Redesigning a minibinder for a Saccharomonospora acyl carrier protein

The target is an acyl carrier protein from Saccharomonospora, a member of a family that carries growing acyl chains between enzymes. The site combines a hydrophobic helical surface with neighboring loops and several acidic side chains.

Target sequence: MTTFGLEDLKRLLTSDSNTGDGSEITESSLTDEFTELGYDSLALLELVSKVEREFGIKLPDDALENMLTPKSTVDYISARIAEKEENRT

Starting binder, a 94-residue minibinder: SSKEKLKELIAVIEAIIEVLENPDEGSDEIAAELADELKEAFDKAAEDNDFSDRDKEQARRIYKVLKSGKISKRQRYFLIRALRELKEIVEKKL

Computed backbone of the complex, before any changes:
């Protein structure tokens, strides 16, 4: 059973190629927009690429529309992973 | 003046967004040429204005994608948004 949660998001955002160390992402900031937390849209593109690679899913080209905050991102990616698990059998 | 450098930077950003929003044959080549103009305009503006390290990293990421000479549909979508984010940062300094 594969899941995606807040710790996965923080881990993938703290890679060598992104700014910040993920400490801005807490239970209290889950609904703050990524740009307010210091992540630009190209940093989020890197996140999309890492998610696709690690979890074996494909996200649409306009995925960013669903990734404005840490909470929406976790919800969106979790749903996409669940859809993939549904289709494996 | 420092404000003129900021306005020149904004104009370059707007030109790049226009190219990206109206893709045709050769638009990736035009974007790569504009990448050098963006870098030059940003560096000139940064001489007289405070840009954070995060702002400079954003500009650098934008430059890298533009300079690649091949911009996928996905990169184009995220790049346009990143350029708008940078434009807003520059506008706030006016």
């Amino acid at each position: 059973m594969t899941t995606f949660g807040l710790e996965d998001l923080k881990r993938l955002l703290t890679s060598d190629s992104n700014t910040g160390d993920g400490s801005e992402i807490t239970e209290s900031s889950l609904t703050d927009e990524f740009t307010e937390l210091g992540y630009d849209s190209l940093a989020l593109l890197e996140l999309v690429s890492k998610v696709e690679r690690e979890f074996g899913i494909k996200l649409p080209d306009d995925a960013l529309e669903n990734m404005l905050t840490p909470k929406s991102t976790v919800d969106y990616i979790s749903a996409r992973i669940a859809e993939k698990e549904e289709n494996r059998t | 003046s420092s404000k003129e450098k900021l306005k020149e930077l904004i104009a370059v950003i707007e030109a790049i967004i226009e190219v990206l929003e109206n893709p045709d044959e050769g638009s990736d080549e035009i974007a790569a040429e504009l990448a050098d103009e963006l870098k030059e305009a940003f560096d000139k503006a940064a001489e007289d204005n405070d840009f954070s390290d995060r702002d400079k990293e954003q500009a650098r990421r934008i430059y890298k994608v533009l300079k690649s000479g091949k911009i996928s549909k996905r990169q184009r979508y995220f790049l346009i948004r990143a350029l708008r984010e940078l434009k807003e940062i520059v506008e706030k300094k006016l």

The binder meets this site with its third and fourth helices. All structures here are computed, so every effect on binding is a prediction rather than a measurement. Each design is made from the current lead and compared with it, beginning with the starting binder.

Design 1. Binder glutamate 85, in helix 4, changes to arginine. The glutamate touches target Thr35 and hydrogen-bonds to target Ser41. Predicted affinity is about unchanged, and the substitution is dropped. Arg85 finds no steady partner, but the backbones of binder Phe78 and Ala82 now hydrogen-bond to Ser41, which may compensate.

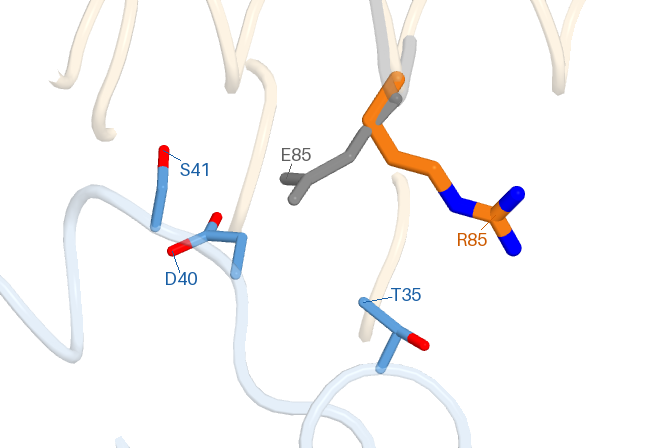
Glutamate 85 to arginine near target Thr35, Asp40 and Ser41, with the old side chain gray, the new one orange and target residues blue. The close-ups each come from a single predicted structure, whose polar contacts are dashed; a bond that most other predictions lack is treated as absent in the text.

Design 2. Binder lysine 73, which rests against target Asp61 from helix 4, changes to phenylalanine. The change is computed to be neutral and is not kept. Phe73 makes no lasting contact, suggesting that the lysine's contact contributes little.

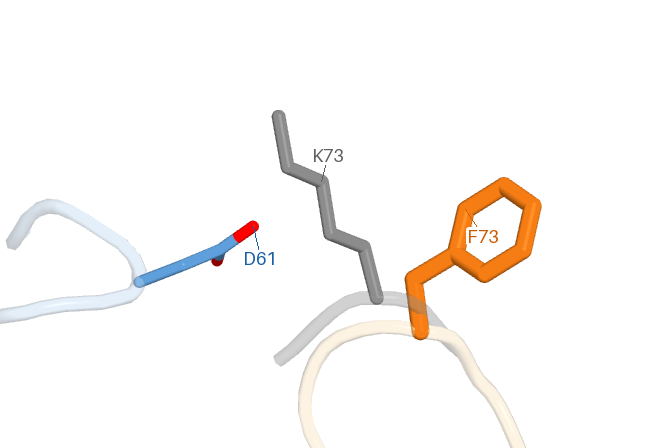
Lysine 73 to phenylalanine, with target Asp61.

Design 3. Binder glutamine 58 changes to lysine, and arginine 74 to asparagine. Gln58, in helix 3, touches target Asp40. Arg74, in helix 4, lies against target Leu45, forms salt bridges with Glu52 and Asp61, and hydrogen-bonds to the Leu59 backbone. The pair is predicted to diminish binding sharply and is discarded. No reliable bound arrangement emerges. Short, neutral asparagine cannot replace those salt bridges, a plausible cause, although Lys58 may contribute.

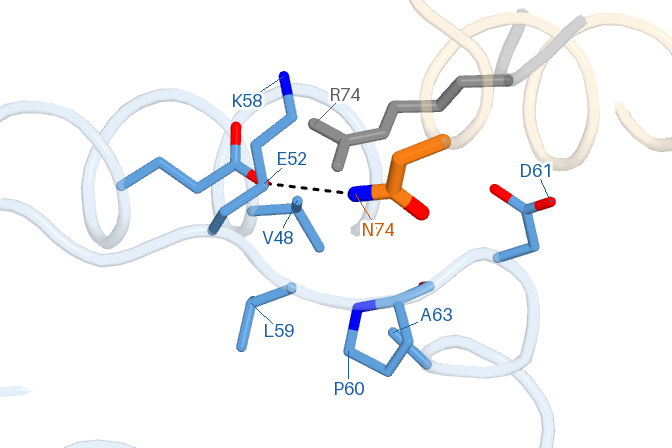
Arginine 74 to asparagine, with target Glu52, Lys58, Leu59 and Asp61.

Design 4. Binder arginine 81, in helix 4, changes to histidine. The arginine contacts target Leu64 and forms a salt bridge with target Glu65. The substitution is expected to enhance affinity, and this design becomes the current lead. His81 keeps the Leu64 contact without the salt bridge. A compact ring may suit that hydrophobic neighbor better than a long, charged chain, though the contacts alone do not explain the gain.

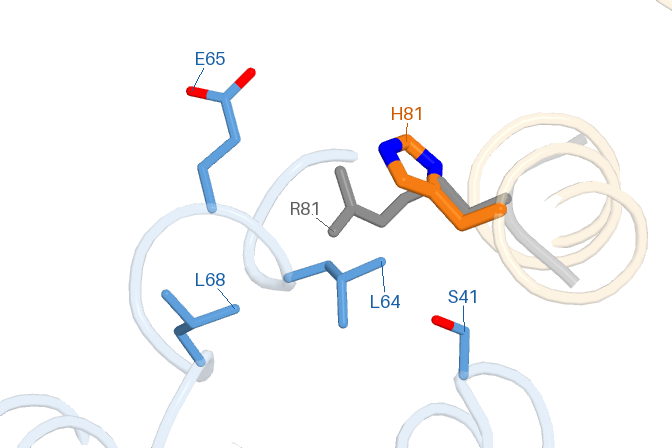
Arginine 81 to histidine, with target Ser41, Leu64, Glu65 and Leu68.

Design 5. Binder arginine 54 changes to phenylalanine, and tyrosine 77 to methionine. Arg54, in helix 3, hydrogen-bonds to the target Gly38 backbone. Tyr77, in helix 4, touches target Asp62 and Leu64 and hydrogen-bonds to Glu65. This design is expected to be a weaker binder and is set aside. Phe54 meets target Gly38 and Tyr39, while Met77 meets target Asp61 and Asp62. Neither replaces the lost hydrogen bonds, and binder Glu57 and Arg61 lose loop contacts, so the cost may be shared.

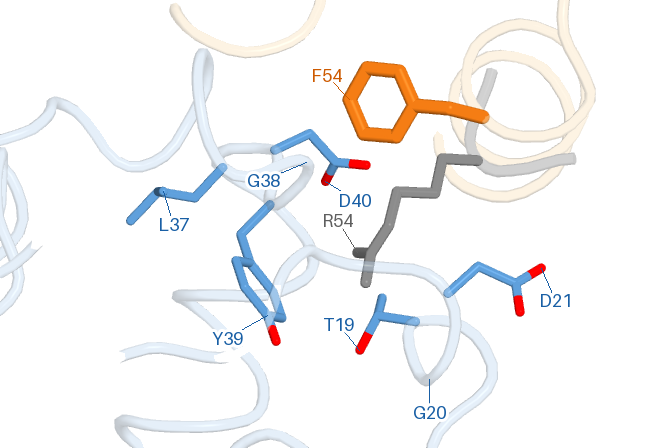
Arginine 54 to phenylalanine, with target Thr19, Gly38, Tyr39 and Asp40.

Design 6. Binder arginine 74 changes to tyrosine, and phenylalanine 78 to leucine. Arg74 holds its salt bridges, while Phe78, a turn along helix 4, nestles among target Leu44, Leu45, Val48 and Leu64. The pair is computed to be strongly unfavorable and is dropped. The binder cannot be placed with confidence. Losing the charge and shrinking the hydrophobic side chain could each be responsible.

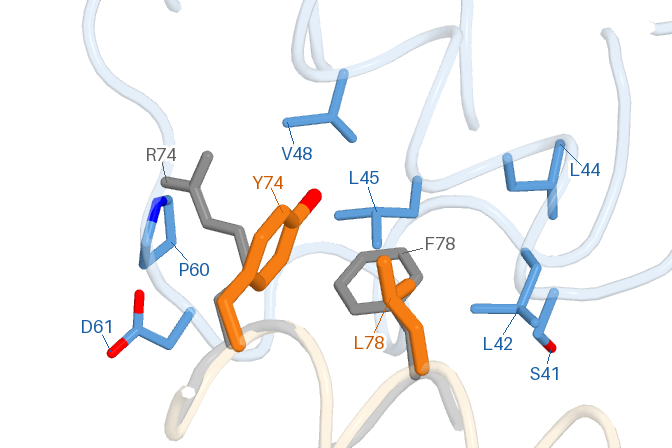
Arginine 74 to tyrosine and phenylalanine 78 to leucine, overlaid on the earlier design's pose near target Leu44, Leu45, Val48 and Asp61.

Design 7. Binder arginine 74 changes to histidine, and phenylalanine 78 to lysine, again altering the partners of the target's acidic pair and hydrophobic patch. The result is far inferior by the score, so the current lead stays. The modeled complex is too uncertain for contacts to be assigned. Histidine is shorter than arginine and mostly uncharged, and lysine would bring a charge among leucines, so both are plausible liabilities.

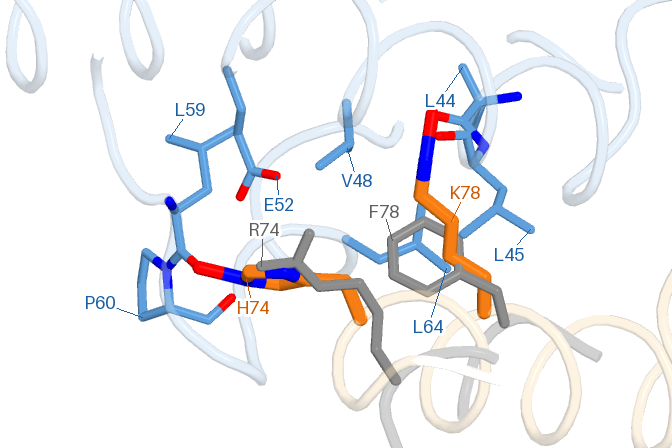
Arginine 74 to histidine and phenylalanine 78 to lysine, with target Leu44, Leu45, Val48, Glu52 and Leu64.

Design 8. Binder glutamine 58, beside target Asp40, changes to leucine, and phenylalanine 78, on the hydrophobic patch, changes to glutamine. Together they are expected to reduce affinity greatly and are not kept. No dependable binding mode appears, even with binder Arg74 intact. A polar amide in place of the aromatic ring is the likelier cause, though it is not tested alone.

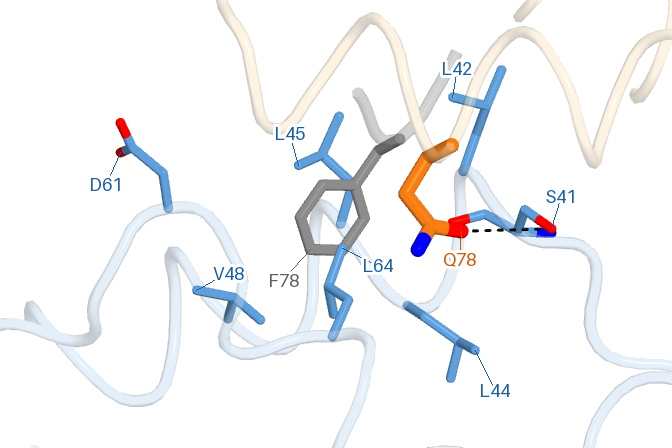
Phenylalanine 78 to glutamine, with target Leu44, Leu45, Val48 and Leu64.

Design 9. Binder glutamate 85 changes to leucine. The glutamate touches target Thr35, hydrogen-bonds to Ser41 and sits near the like charge of Asp40. The substitution is predicted to diminish binding and is dropped. Leu85 contacts Thr35 and Asp40, and the binder Phe78 backbone picks up a hydrogen bond to Ser41. Since arginine also gives up the glutamate's bonds without a predicted cost, the trouble may be a nonpolar side chain in polar surroundings.

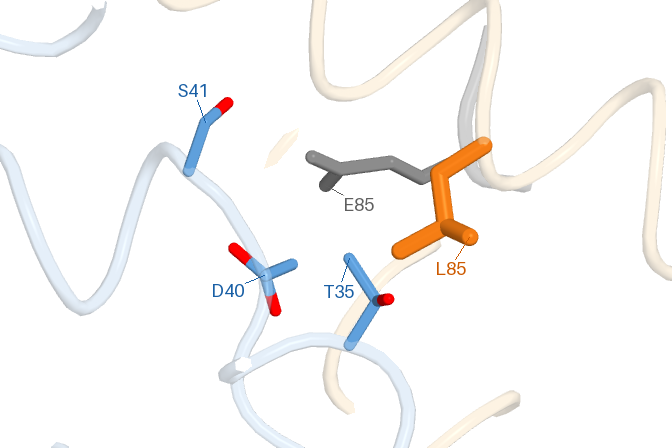
Glutamate 85 to leucine, with target Thr35, Asp40 and Ser41.

Design 10. In helix 3, binder glutamine 58 changes to leucine, and valine 65 to tyrosine. They touch target Asp40 and Leu42, respectively. The pair is predicted to boost binding, and both enter the current lead. Leu58 stays against Asp40, while Tyr65 spans target Leu42 and Leu45. Binder Arg61 gains a salt bridge to target Glu46 and a hydrogen bond to the Leu42 backbone, although some contacts elsewhere are lost. Wider hydrophobic coverage may help, but neither substitution can be credited alone. Leu58 is tolerated here, which further implicates Gln78 in design 8.

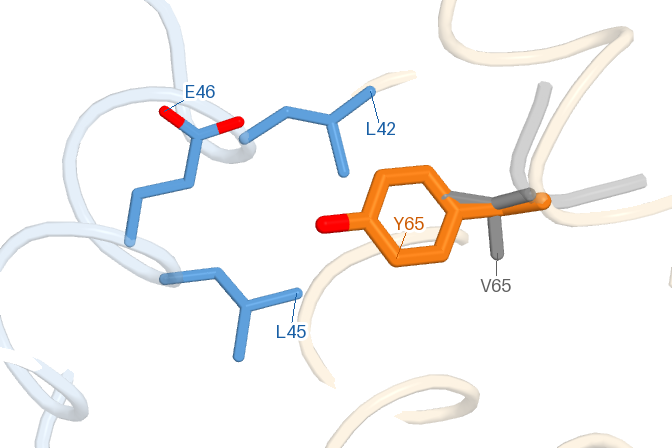
Valine 65 to tyrosine, with target Leu42, Leu45 and Glu46.

Design 11. Binder leucine 58, against target Asp40, changes to histidine, and alanine 82, which touches target Leu42 from helix 4, changes to leucine. This design is expected to be a much weaker binder and is discarded. His58 hydrogen-bonds to Asp40, and Leu82 reaches target Asp40, Ser41 and Leu42. However, binder Leu79 loses its contact with Leu42, and binder Arg61 its hydrogen bond to that residue. The bulkier leucine may crowd a close fit, though the histidine could also be at fault.

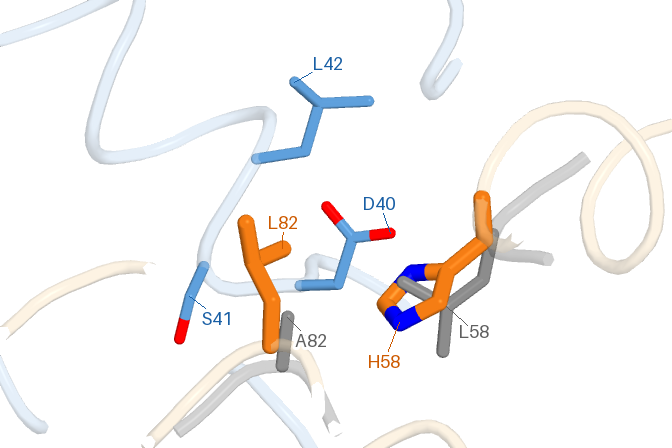
Alanine 82 to leucine and leucine 58 to histidine, with target Asp40, Ser41 and Leu42.

Design 12. Binder aspartate 24, a loop residue with no steady target contact, changes to serine. Predicted binding stays about level, and the aspartate is retained. Ser24 is likewise uninvolved, which probably explains the result, although binder Phe78 regains a contact with target Val48.

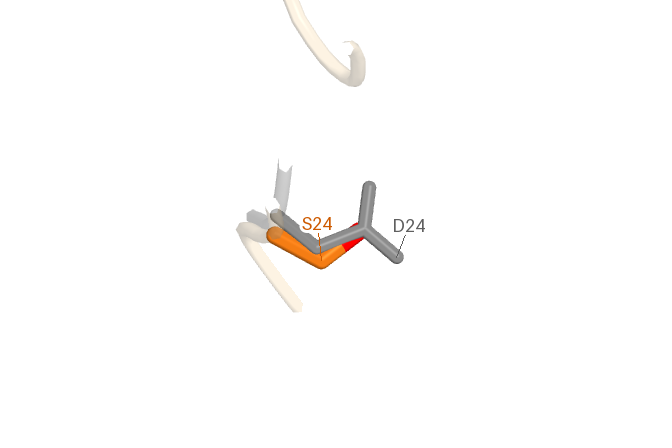
Aspartate 24 to serine, with no target residue close enough to be drawn.

Design 13. Binder glutamate 57 changes to asparagine, and arginine 76 to lysine. Glu57, in helix 3, touches target Asn18, while Arg76, in helix 4, has no steady target partner. The pair is computed to be favorable, and both join the current lead. Asn57 only grazes target Ser17 and Thr19, and Lys76 makes no lasting contact. Binder Phe78 recovers target Val48, while binder Arg61 loses its bonds to target Leu42 and Glu46. Removing a negative charge near an acidic target might help, but the contacts offer no clear explanation.

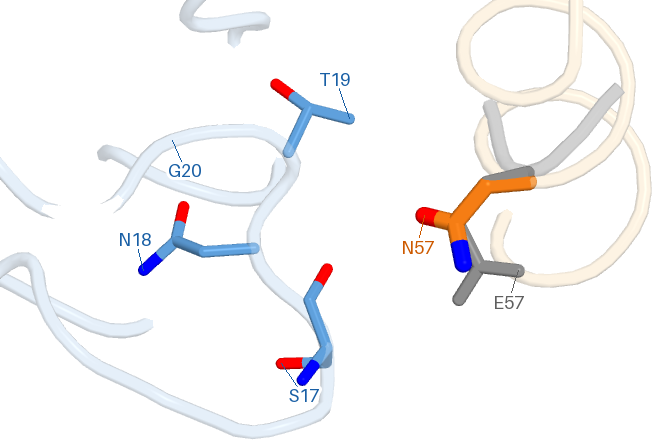
Glutamate 57 to asparagine, with target Ser17, Asn18, Thr19 and Gly20.

Design 14. Binder alanine 82, against target Leu42, changes to serine. The substitution is expected to reduce affinity and is not kept. Ser82 still touches Leu42, and binder Tyr65 gains a hydrogen bond to target Glu46, but binder Phe78 slips off target Val48. A hydroxyl probably suits this hydrophobic contact poorly. Together with design 11, this suggests a preference for a small, nonpolar residue.

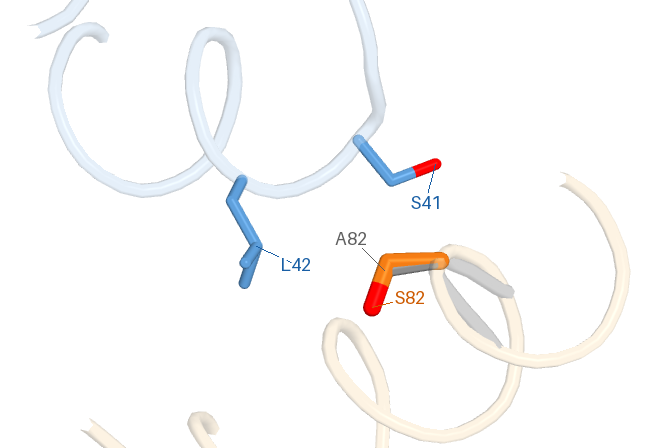
Alanine 82 to serine, with target Ser41 and Leu42.

Design 15. Binder arginine 54, now resting against target Thr19 and Gly38, changes to histidine. The result is comparable by the score, so the arginine stays. His54 trades those contacts for a hydrogen bond to target Asp40, apparently an even exchange.

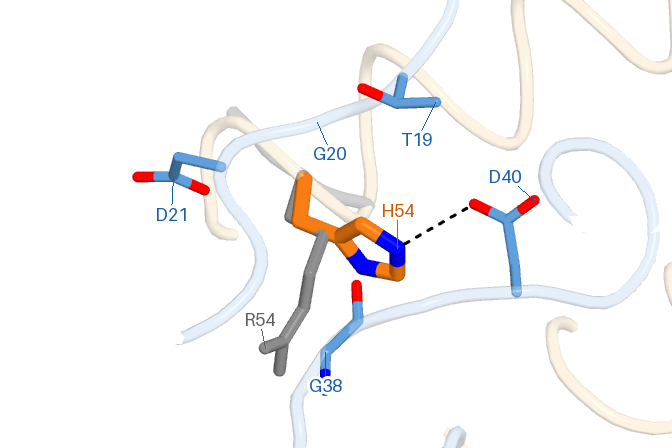
Arginine 54 to histidine, with target Thr19, Gly38 and Asp40.

Design 16. Binder glutamate 4, in helix 1, changes to alanine, and lysine 39, in helix 2, to isoleucine. Neither original residue has a steady target contact. Predicted affinity is essentially the same, and neither substitution is kept. The new residues also stay out of the interface, the likely reason for the lack of effect.

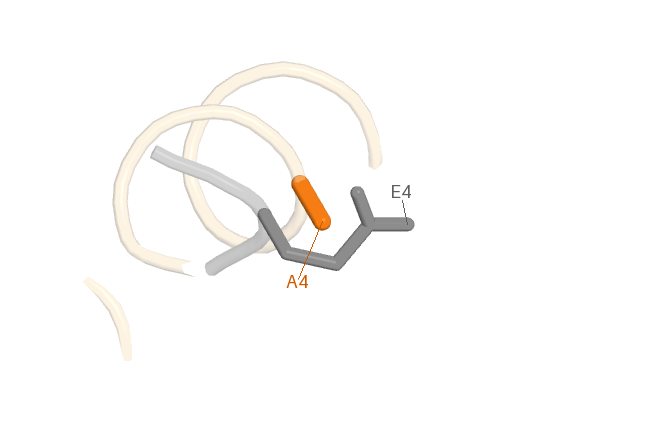
Glutamate 4 to alanine, with no target residue near enough to be drawn.

The best design overall is design 13, which carries Asn57, Leu58, Tyr65, Lys76 and His81. Its interface is modeled with confidence, and it is expected to be a much stronger binder than the starting sequence.

Final binder: SSKEKLKELIAVIEAIIEVLENPDEGSDEIAAELADELKEAFDKAAEDNDFSDRDKNLARRIYKYLKSGKISKRQKYFLIHALRELKEIVEKKL

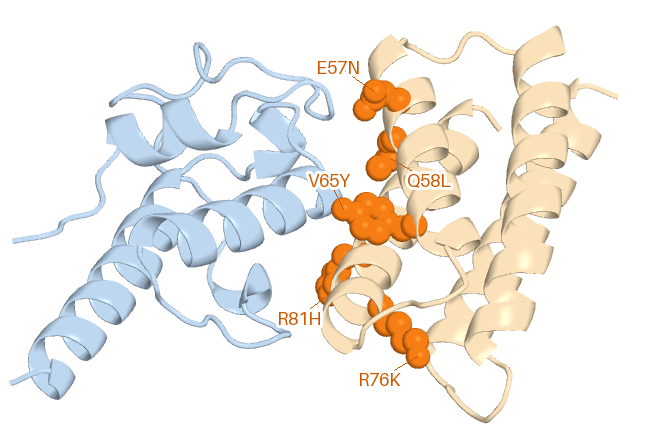
The whole final complex, with the target pale blue, the binder pale orange and side chains that differ from the start as orange spheres.

The predictions favor a binder that covers this target's hydrophobic patch and pairs with the polar groups around it. At the center, they favor an aromatic residue at binder position 78, against target Leu44, Leu45, Val48 and Leu64, and a long, positive side chain at 74, reaching target Glu52 and Asp61. Every design that alters either is predicted to be far weaker, though each carries a second substitution.

Around this core, the favored binder covers target Leu42 with Tyr65, Leu79 and a small Ala82, and target Leu64 with His81 and Tyr77. Polar contacts complete the rim: binder Arg61 with target Asp40, binder Tyr77 with target Glu65, and binder Glu85 with target Ser41. Binder Leu58 lies against Asp40 and is favored together with Tyr65, as Asn57 is together with Lys76.

The predictions argue against removing the charge at binder position 74, putting smaller or polar residues at 78, adding a hydroxyl or possibly bulk at 82, and placing leucine at 85. They also caution against judging a design by its new contacts alone, since a design can gain a hydrogen bond and still be predicted to bind more weakly.